Designing a minibinder for ribosome-binding factor A

The target is ribosome-binding factor A from an unclassified member of Candidatus Omnitrophota.

Target sequence: MGRIDRVNQEVKKEVSRVIFQELSDPRLSLVTITSVDVSRDLRNAKIKFSVLGEEKQIQAAQNALNSARGLIRKFVGKNVRMRYTPEINFEYDQSLASSARIDQTLQEIDDERQEDHSGNKEE

Starting binder sequence: MKTLEEVLEIVMAFVSSERQRKKVEKIFEKYRKFMEKNGLEKLPEEIEFMLLQQVENLALLDD

The predicted pose of the binder on its target:
Amino acid sequence: MGRIDRVNQEVKKEVSRVIFQELSDPRLSLVTITSVDVSRDLRNAKIKFSVLGEEKQIQAAQNALNSARGLIRKFVGKNVRMRYTPEINFEYDQSLASSARIDQTLQEIDDERQEDHSGNKEE
Amino acid sequence: MKTLEEVLEIVMAFVSSERQRKKVEKIFEKYRKFMEKNGLEKLPEEIEFMLLQQVENLALLDD
Repeated sequence: MGRIDRVNQEVKKEVSRVIFQELSDPRLSLVTITSVDVSRDLRNAKIKFSVLGEEKQIQAAQNALNSARGLIRKFVGKNVRMRYTPEINFEYDQSLASSARIDQTLQEIDDERQEDHSGNKEE
Repeated sequence: MKTLEEVLEIVMAFVSSERQRKKVEKIFEKYRKFMEKNGLEKLPEEIEFMLLQQVENLALLDD
């Protein structure tokens, strides 16, 4: 296992920890980090995420991650041993089959419930 | 397809510390609430995969 692979794993672990343990934003409660790709010069990290939910939840998670980017980067720099702390960029994991199937599954469940749907739209 | 509790039982077989167990329980609590909200009794395969990734990321790799 090479040096960049270790860095990717350590960043993935720390970002996941920060989201789960340090951030209390409800928009992030169902976010899973699916991959981390730190550039070879250690200046940039592309972090892909998935989230349970429909497009609204995806966009809310994207916005929450973007807003927390600086704080997440601070934790990464503090707790992951690297010569440079990379800039962090969050992207929704568009492995389309995976994302589309999750959305489709949830939509099918909502359709089955809509026979008696009376709930208000809530976050 | 498996219930959330069936997956939990499988995962708990790999947990080796109290710290890991508490993290697994927290993760599963969040998924339980999601399933109750959406009326799911069984985990769709894709959602099970996401759950297991999160367990690996947070509980099993952390120790």

All structures and effects on binding described here are computed estimates that have not been tested by experiment.

Q: What does K30R, in the binder's second helix, do?

A: It is predicted to stabilize the complex. Lysine lies against the target's F20 and S29. Arginine keeps that contact and adds hydrogen bonds to the backbone of both residues, probably because its guanidinium group offers more donors and a longer reach. Binder N57 also settles against target S16. This mutant becomes the current lead.

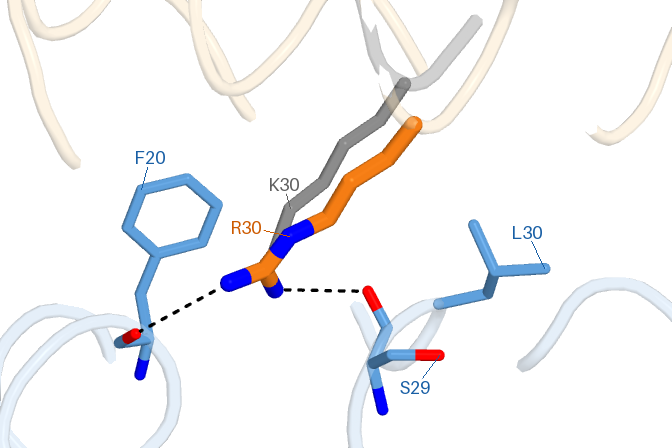
K30R beside target F20, S29 and L30, with the old side chain in gray, the new one in orange and target residues in blue. Dashes in these pictures mark polar contacts in a single prediction; only those that persist from model to model count as bonds in the text.

Q: How does Y31M/F49A/M50W/N57V fare?

A: The mutant is predicted to destabilize the complex severely, and it cannot be placed reliably on the target. In the current lead, Y31 touches target L52, F49 grazes L96, and M50 covers target S50, V51 and L52. Binder N57 hydrogen bonds to target S16 and the backbone of I33, which a valine side chain cannot do. That loss or the bulk of tryptophan could matter, but the substitutions cannot be judged separately.

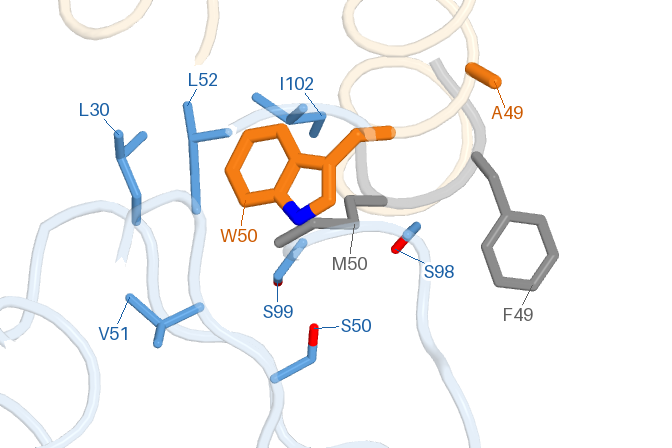
M50W and F49A with target L30, S50, V51, L52, S98, S99 and I102.

Q: What about Y31K/F34M/E45S/L58N?

A: Strong destabilization is predicted, with no dependable binding arrangement. Binder Y31 and F34 normally cover target L52, with F34 also reaching L30, while binder L58 rests on S16 and F20. E45 has no lasting contact. Putting lysine and asparagine against largely nonpolar surfaces is a plausible cause, though no single substitution can be blamed.

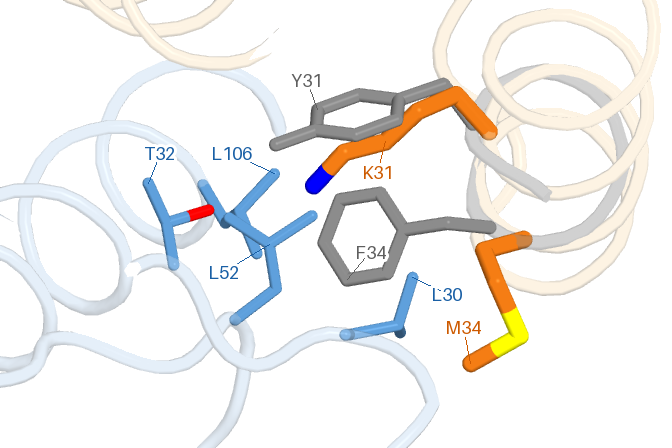
F34M and Y31K laid onto the earlier design's pose, near target L30, T32, L52 and L106.

Q: What happens with L40G, in the loop between the binder's second and third helices?

A: This substitution is predicted to stabilize the complex. Leucine touches target L106 and I109, whereas glycine makes no persistent contact. Elsewhere, binder K23 gains contact with target F20 and a hydrogen bond to Q21, and the backbone of M50 bonds to target T32. Binder Q53 and L61 lose contact with target T34 and K13, respectively, and Q54 loses its bond to the backbone of target V31. These trades do not clearly explain the gain, though glycine may let the loop turn more easily. L40G joins the current lead.

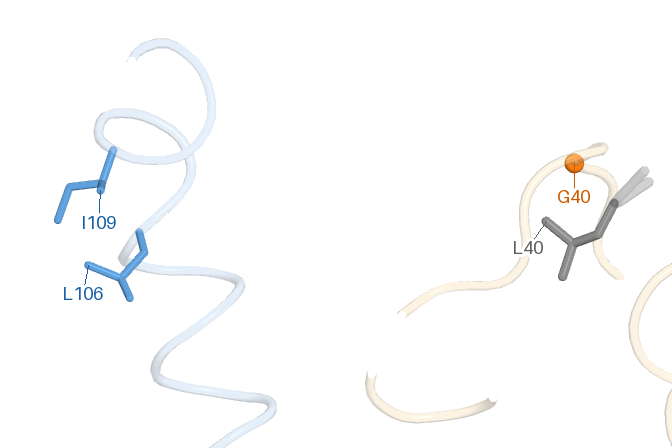
L40G with target L106 and I109.

Q: What is the effect of M50Q, in the binder's third helix?

A: Predicted stability is essentially unchanged. Methionine spans target S50, V51 and L52, and its backbone bonds to T32. Glutamine retains only the L52 contact. Its similar length and flexibility may be enough for this site, even with a polar tip. The current lead keeps methionine.

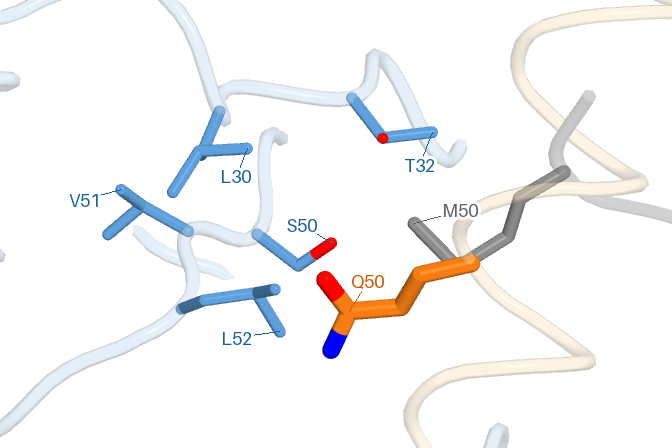
M50Q with target L30, T32, S50, V51 and L52.

Q: And M50N, at the same position?

A: Asparagine is predicted to destabilize the complex. Like glutamine, it touches only target L52, but this time the binder shifts. Binder R30 gains contact with target L30, and Q54 engages V31 and T32, while K23 loses F20 and Q21, and N57 loses K12. The shorter side chain may fill the space too poorly to preserve the original seating, and it is not kept.

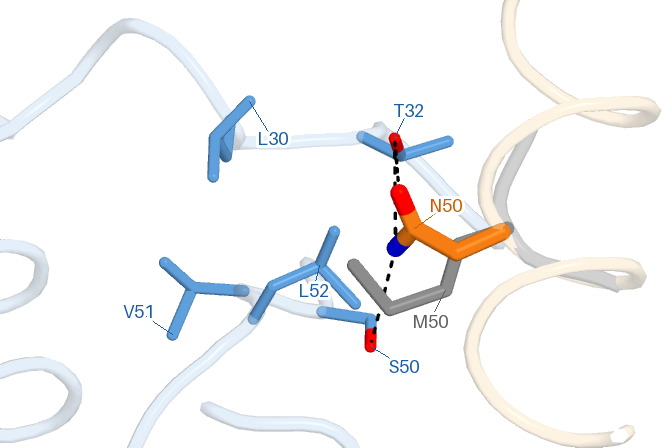
M50N with the old binder laid onto the new pose, near target L30, T32, S50, V51 and L52.

Q: How does K23M, in the binder's second helix, turn out?

A: The prediction is a more stable complex. Lysine touches target F20 and hydrogen bonds to Q21. Methionine gives up that bond and lies against both residues, and its uncharged side chain is likely a better neighbor for the aromatic ring. Binder Q54 regains its bond to the backbone of target V31, while the M50 backbone loses its bond to T32. K23M is carried forward.

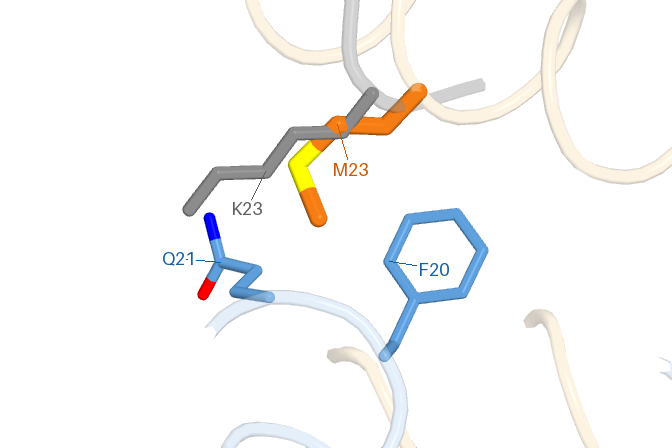
K23M with target F20 and Q21.

Q: What does M50H do to the current lead?

A: It is predicted to destabilize the complex. Histidine keeps methionine's contacts with target S50, V51 and L52, adds V31 and T32, and hydrogen bonds to T32 and the backbone of L30 and S50. The binder shifts, and its Y31 also bonds to target T32. The richer contacts do not account for the result. Perhaps burying a rigid, polar ring costs more than the bonds return. Methionine stays.

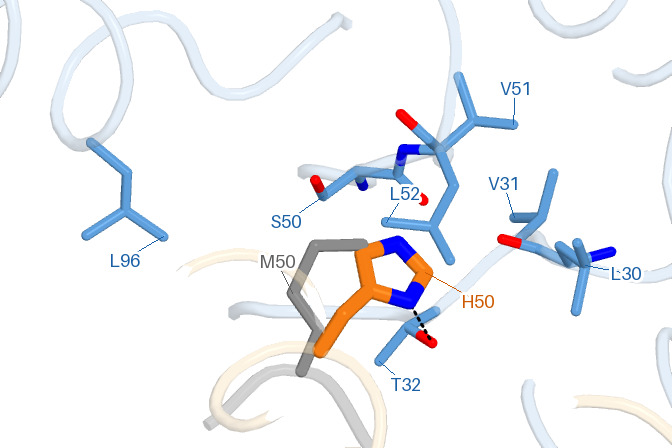
M50H with target L30, V31, T32, S50, V51, L52 and L96.

Q: What comes of E46V, near the start of the binder's third helix?

A: A less stable complex is predicted. Both side chains touch target A100, and binder Q54 gains contact with T32, so the contacts offer no clear explanation. Valine suits a helix less well than glutamate, which might matter in this particular sequence. The current lead retains E46.

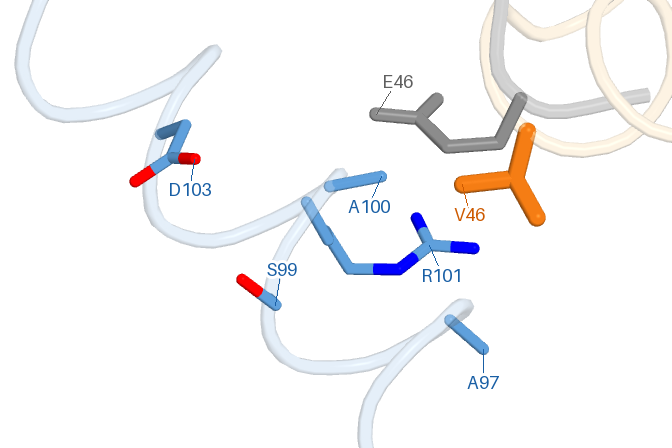
E46V with target A97, S99, A100, R101 and D103.

Q: How does I27V/R30E/Q54L/L58K compare?

A: This mutant is predicted to destabilize the complex greatly, and its position on the target is uncertain. Binder I27, R30 and L58 all touch target F20 in the current lead, and R30 and Q54 bond to the backbone of target S29 and V31, respectively. The substitutions shorten one neighbor of F20, reverse the charge of another, put a charge on the last and remove Q54's amide. Any of these could contribute.

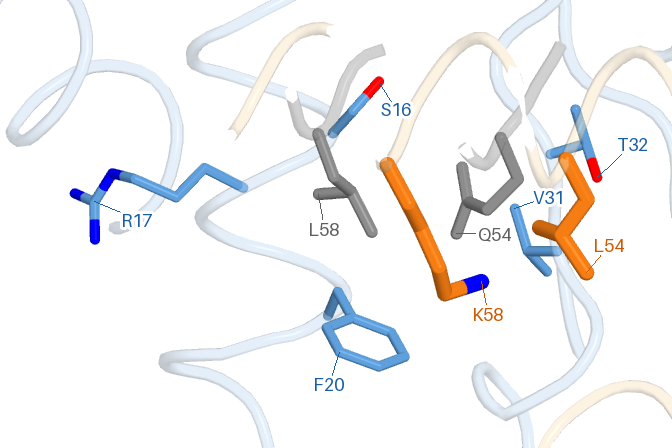
L58K and Q54L with target S16, R17, F20, V31 and T32.

Q: What is the result of R19Y/K42Y/I47W/Q54T?

A: A large loss of stability is predicted. Binder R19 only brushes target Q21, K42 has no regular partner, and neither tyrosine finds one. W47 touches target L52, as isoleucine does. T54 bonds to target T32, replacing glutamine's bond to the backbone of V31. Binder R30 gains a bond to the backbone of target F20, and L61 reaches K13. The lost V31 bond or crowding by tryptophan may be responsible, but neither is isolated here.

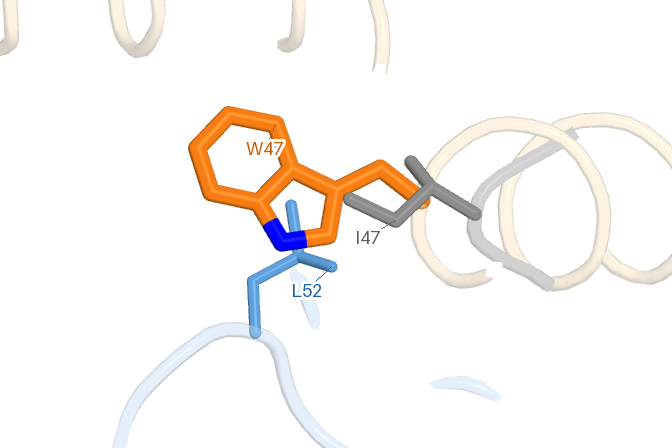
I47W with target L52.

Q: What does N57E, in the binder's third helix, do?

A: Glutamate is predicted to destabilize the complex sharply, leaving no trustworthy model of the pairing. Asparagine touches target K12 and S16 and hydrogen bonds to S16 and the backbone of I33. Its amide can both donate and accept hydrogen bonds, whereas the longer, charged glutamate normally only accepts. The nearby target lysines apparently do not compensate.

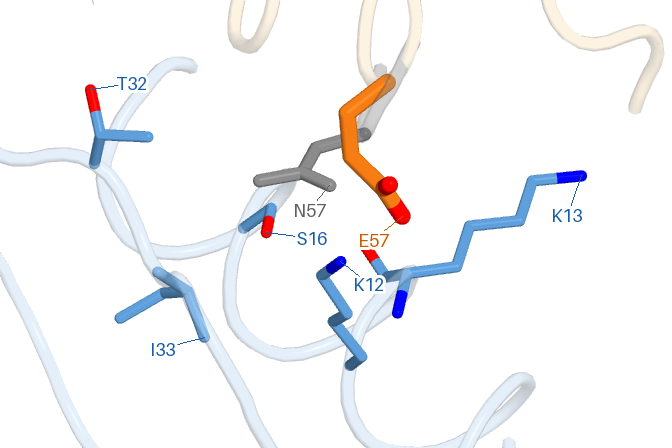
N57E with target K12, K13, S16, T32 and I33.

Q: What about Q54W, one helical turn earlier?

A: Here the complex is predicted to be far less stable, and no reliable placement emerges. Glutamine bonds to the backbone of target V31, in a strand. Tryptophan probably cannot reproduce that geometry, and its large ring may keep the helix from approaching the strand.

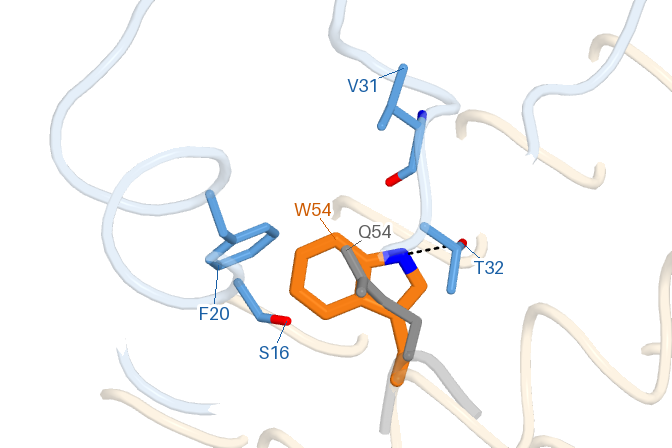
Q54W with target S16, F20, V31 and T32.

Q: How does L58M, in the same helix, fare?

A: It is predicted to destabilize the complex substantially. Methionine touches target S16 and F20, just as leucine does. Binder N57 loses its close packing with S16, while R30 gains a bond to the backbone of target F20. These small changes hardly explain so large an effect, but leucine's branched shape may fit more snugly. The current lead keeps L58.

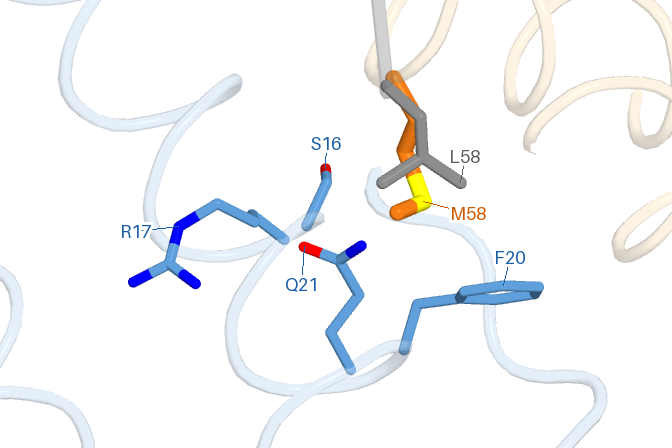
L58M with target S16, R17, F20 and Q21.

Q: What happens with K26R/F34Y/E45A/F49A?

A: Together, these substitutions are predicted to stabilize the complex. Binder R26 keeps lysine's contact with target F20, and Y34 keeps phenylalanine's contacts with target L30 and L52. Position 45 has no lasting partner before or after, and F49A removes a faint contact with target L96. Elsewhere, binder R30 bonds to the backbone of target F20, Q54 meets T32, and L58 reaches R17. The conservative changes preserve the interface and the alanines may favor the helix, but the credit belongs to the group. The mutant becomes the current lead.

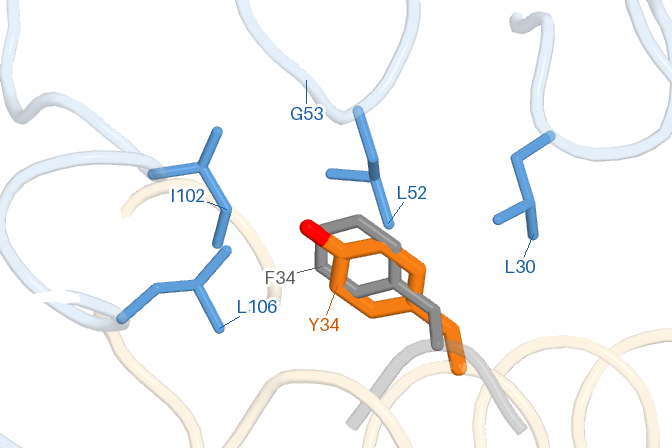
F34Y with target L30, L52, G53, I102 and L106.

Q: What does Q54M do in this background?

A: The substitution is predicted to destabilize the complex. Glutamine bonds to the backbone of target V31 and touches T32. Methionine instead lies against target F20 and L30, the binder shifts, and its E46 gains contact with target A97. The new nonpolar contacts seem a poor trade for the backbone bond, so glutamine stays.

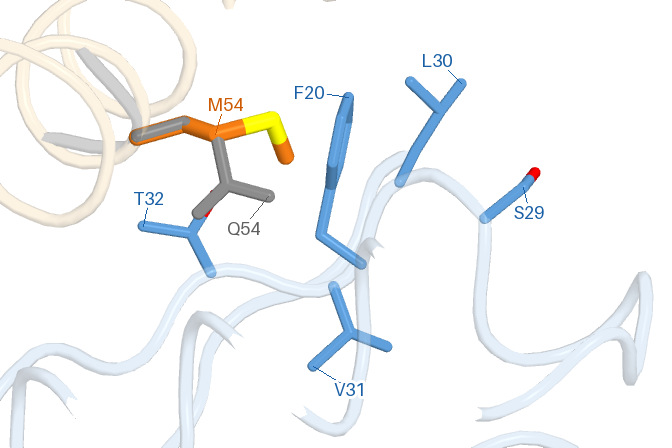
Q54M with the old binder laid onto the new pose, near target F20, S29, L30, V31 and T32.

Q: How does E46V fare when made in the current lead?

A: This time it has no appreciable effect on predicted stability. Valine again keeps the contact with target A100, while binder L61 loses contact with K13. The earlier penalty therefore appears to depend on the surrounding sequence. With no gain, E46 is retained.

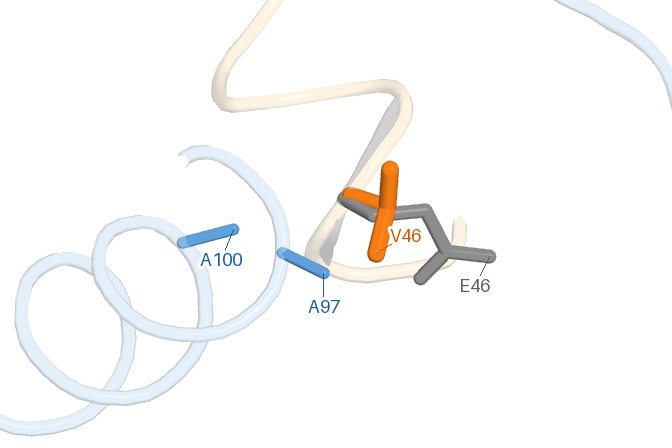
E46V with the old binder laid onto the new pose, near target A97 and A100.

The best design overall carries K23M/K26R/K30R/F34Y/L40G/E45A/F49A. Its complex is predicted to be far more stable than the starting one, and its interface is modeled with confidence.

Final binder sequence: MKTLEEVLEIVMAFVSSERQRKMVERIFERYRKYMEKNGGEKLPAEIEAMLLQQVENLALLDD

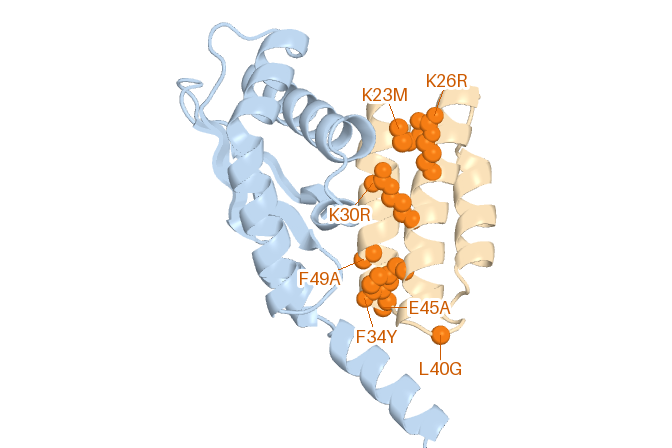
The final complex, with the target in pale blue, the binder in pale orange and side chains that differ from the start as orange spheres.

The predictions favor a binder that surrounds target F20 with M23, R26, I27, R30 and L58. Methionine is preferred to lysine at 23, arginine at 30 adds backbone hydrogen bonds, and 58 needs leucine's shape as well as its nonpolar character. Target L52 is covered by binder Y31, Y34, I47 and M50, with the tyrosines also reaching L30. Position 50 favors a long, flexible side chain, methionine or glutamine, over asparagine or histidine.

The models also favor amides at binder Q54 and N57, which bond to the backbone of target V31 and I33. At the edge, binder L61 touches target K13 and D62 forms a salt bridge with it, though neither was varied. Glycine is favored over leucine at loop position 40, and alanines are accommodated at 45 and 49. The predictions argue against bulky or nonpolar replacements at 54, glutamate at 57 and methionine at 58, and against assuming that extra contacts make a more stable complex.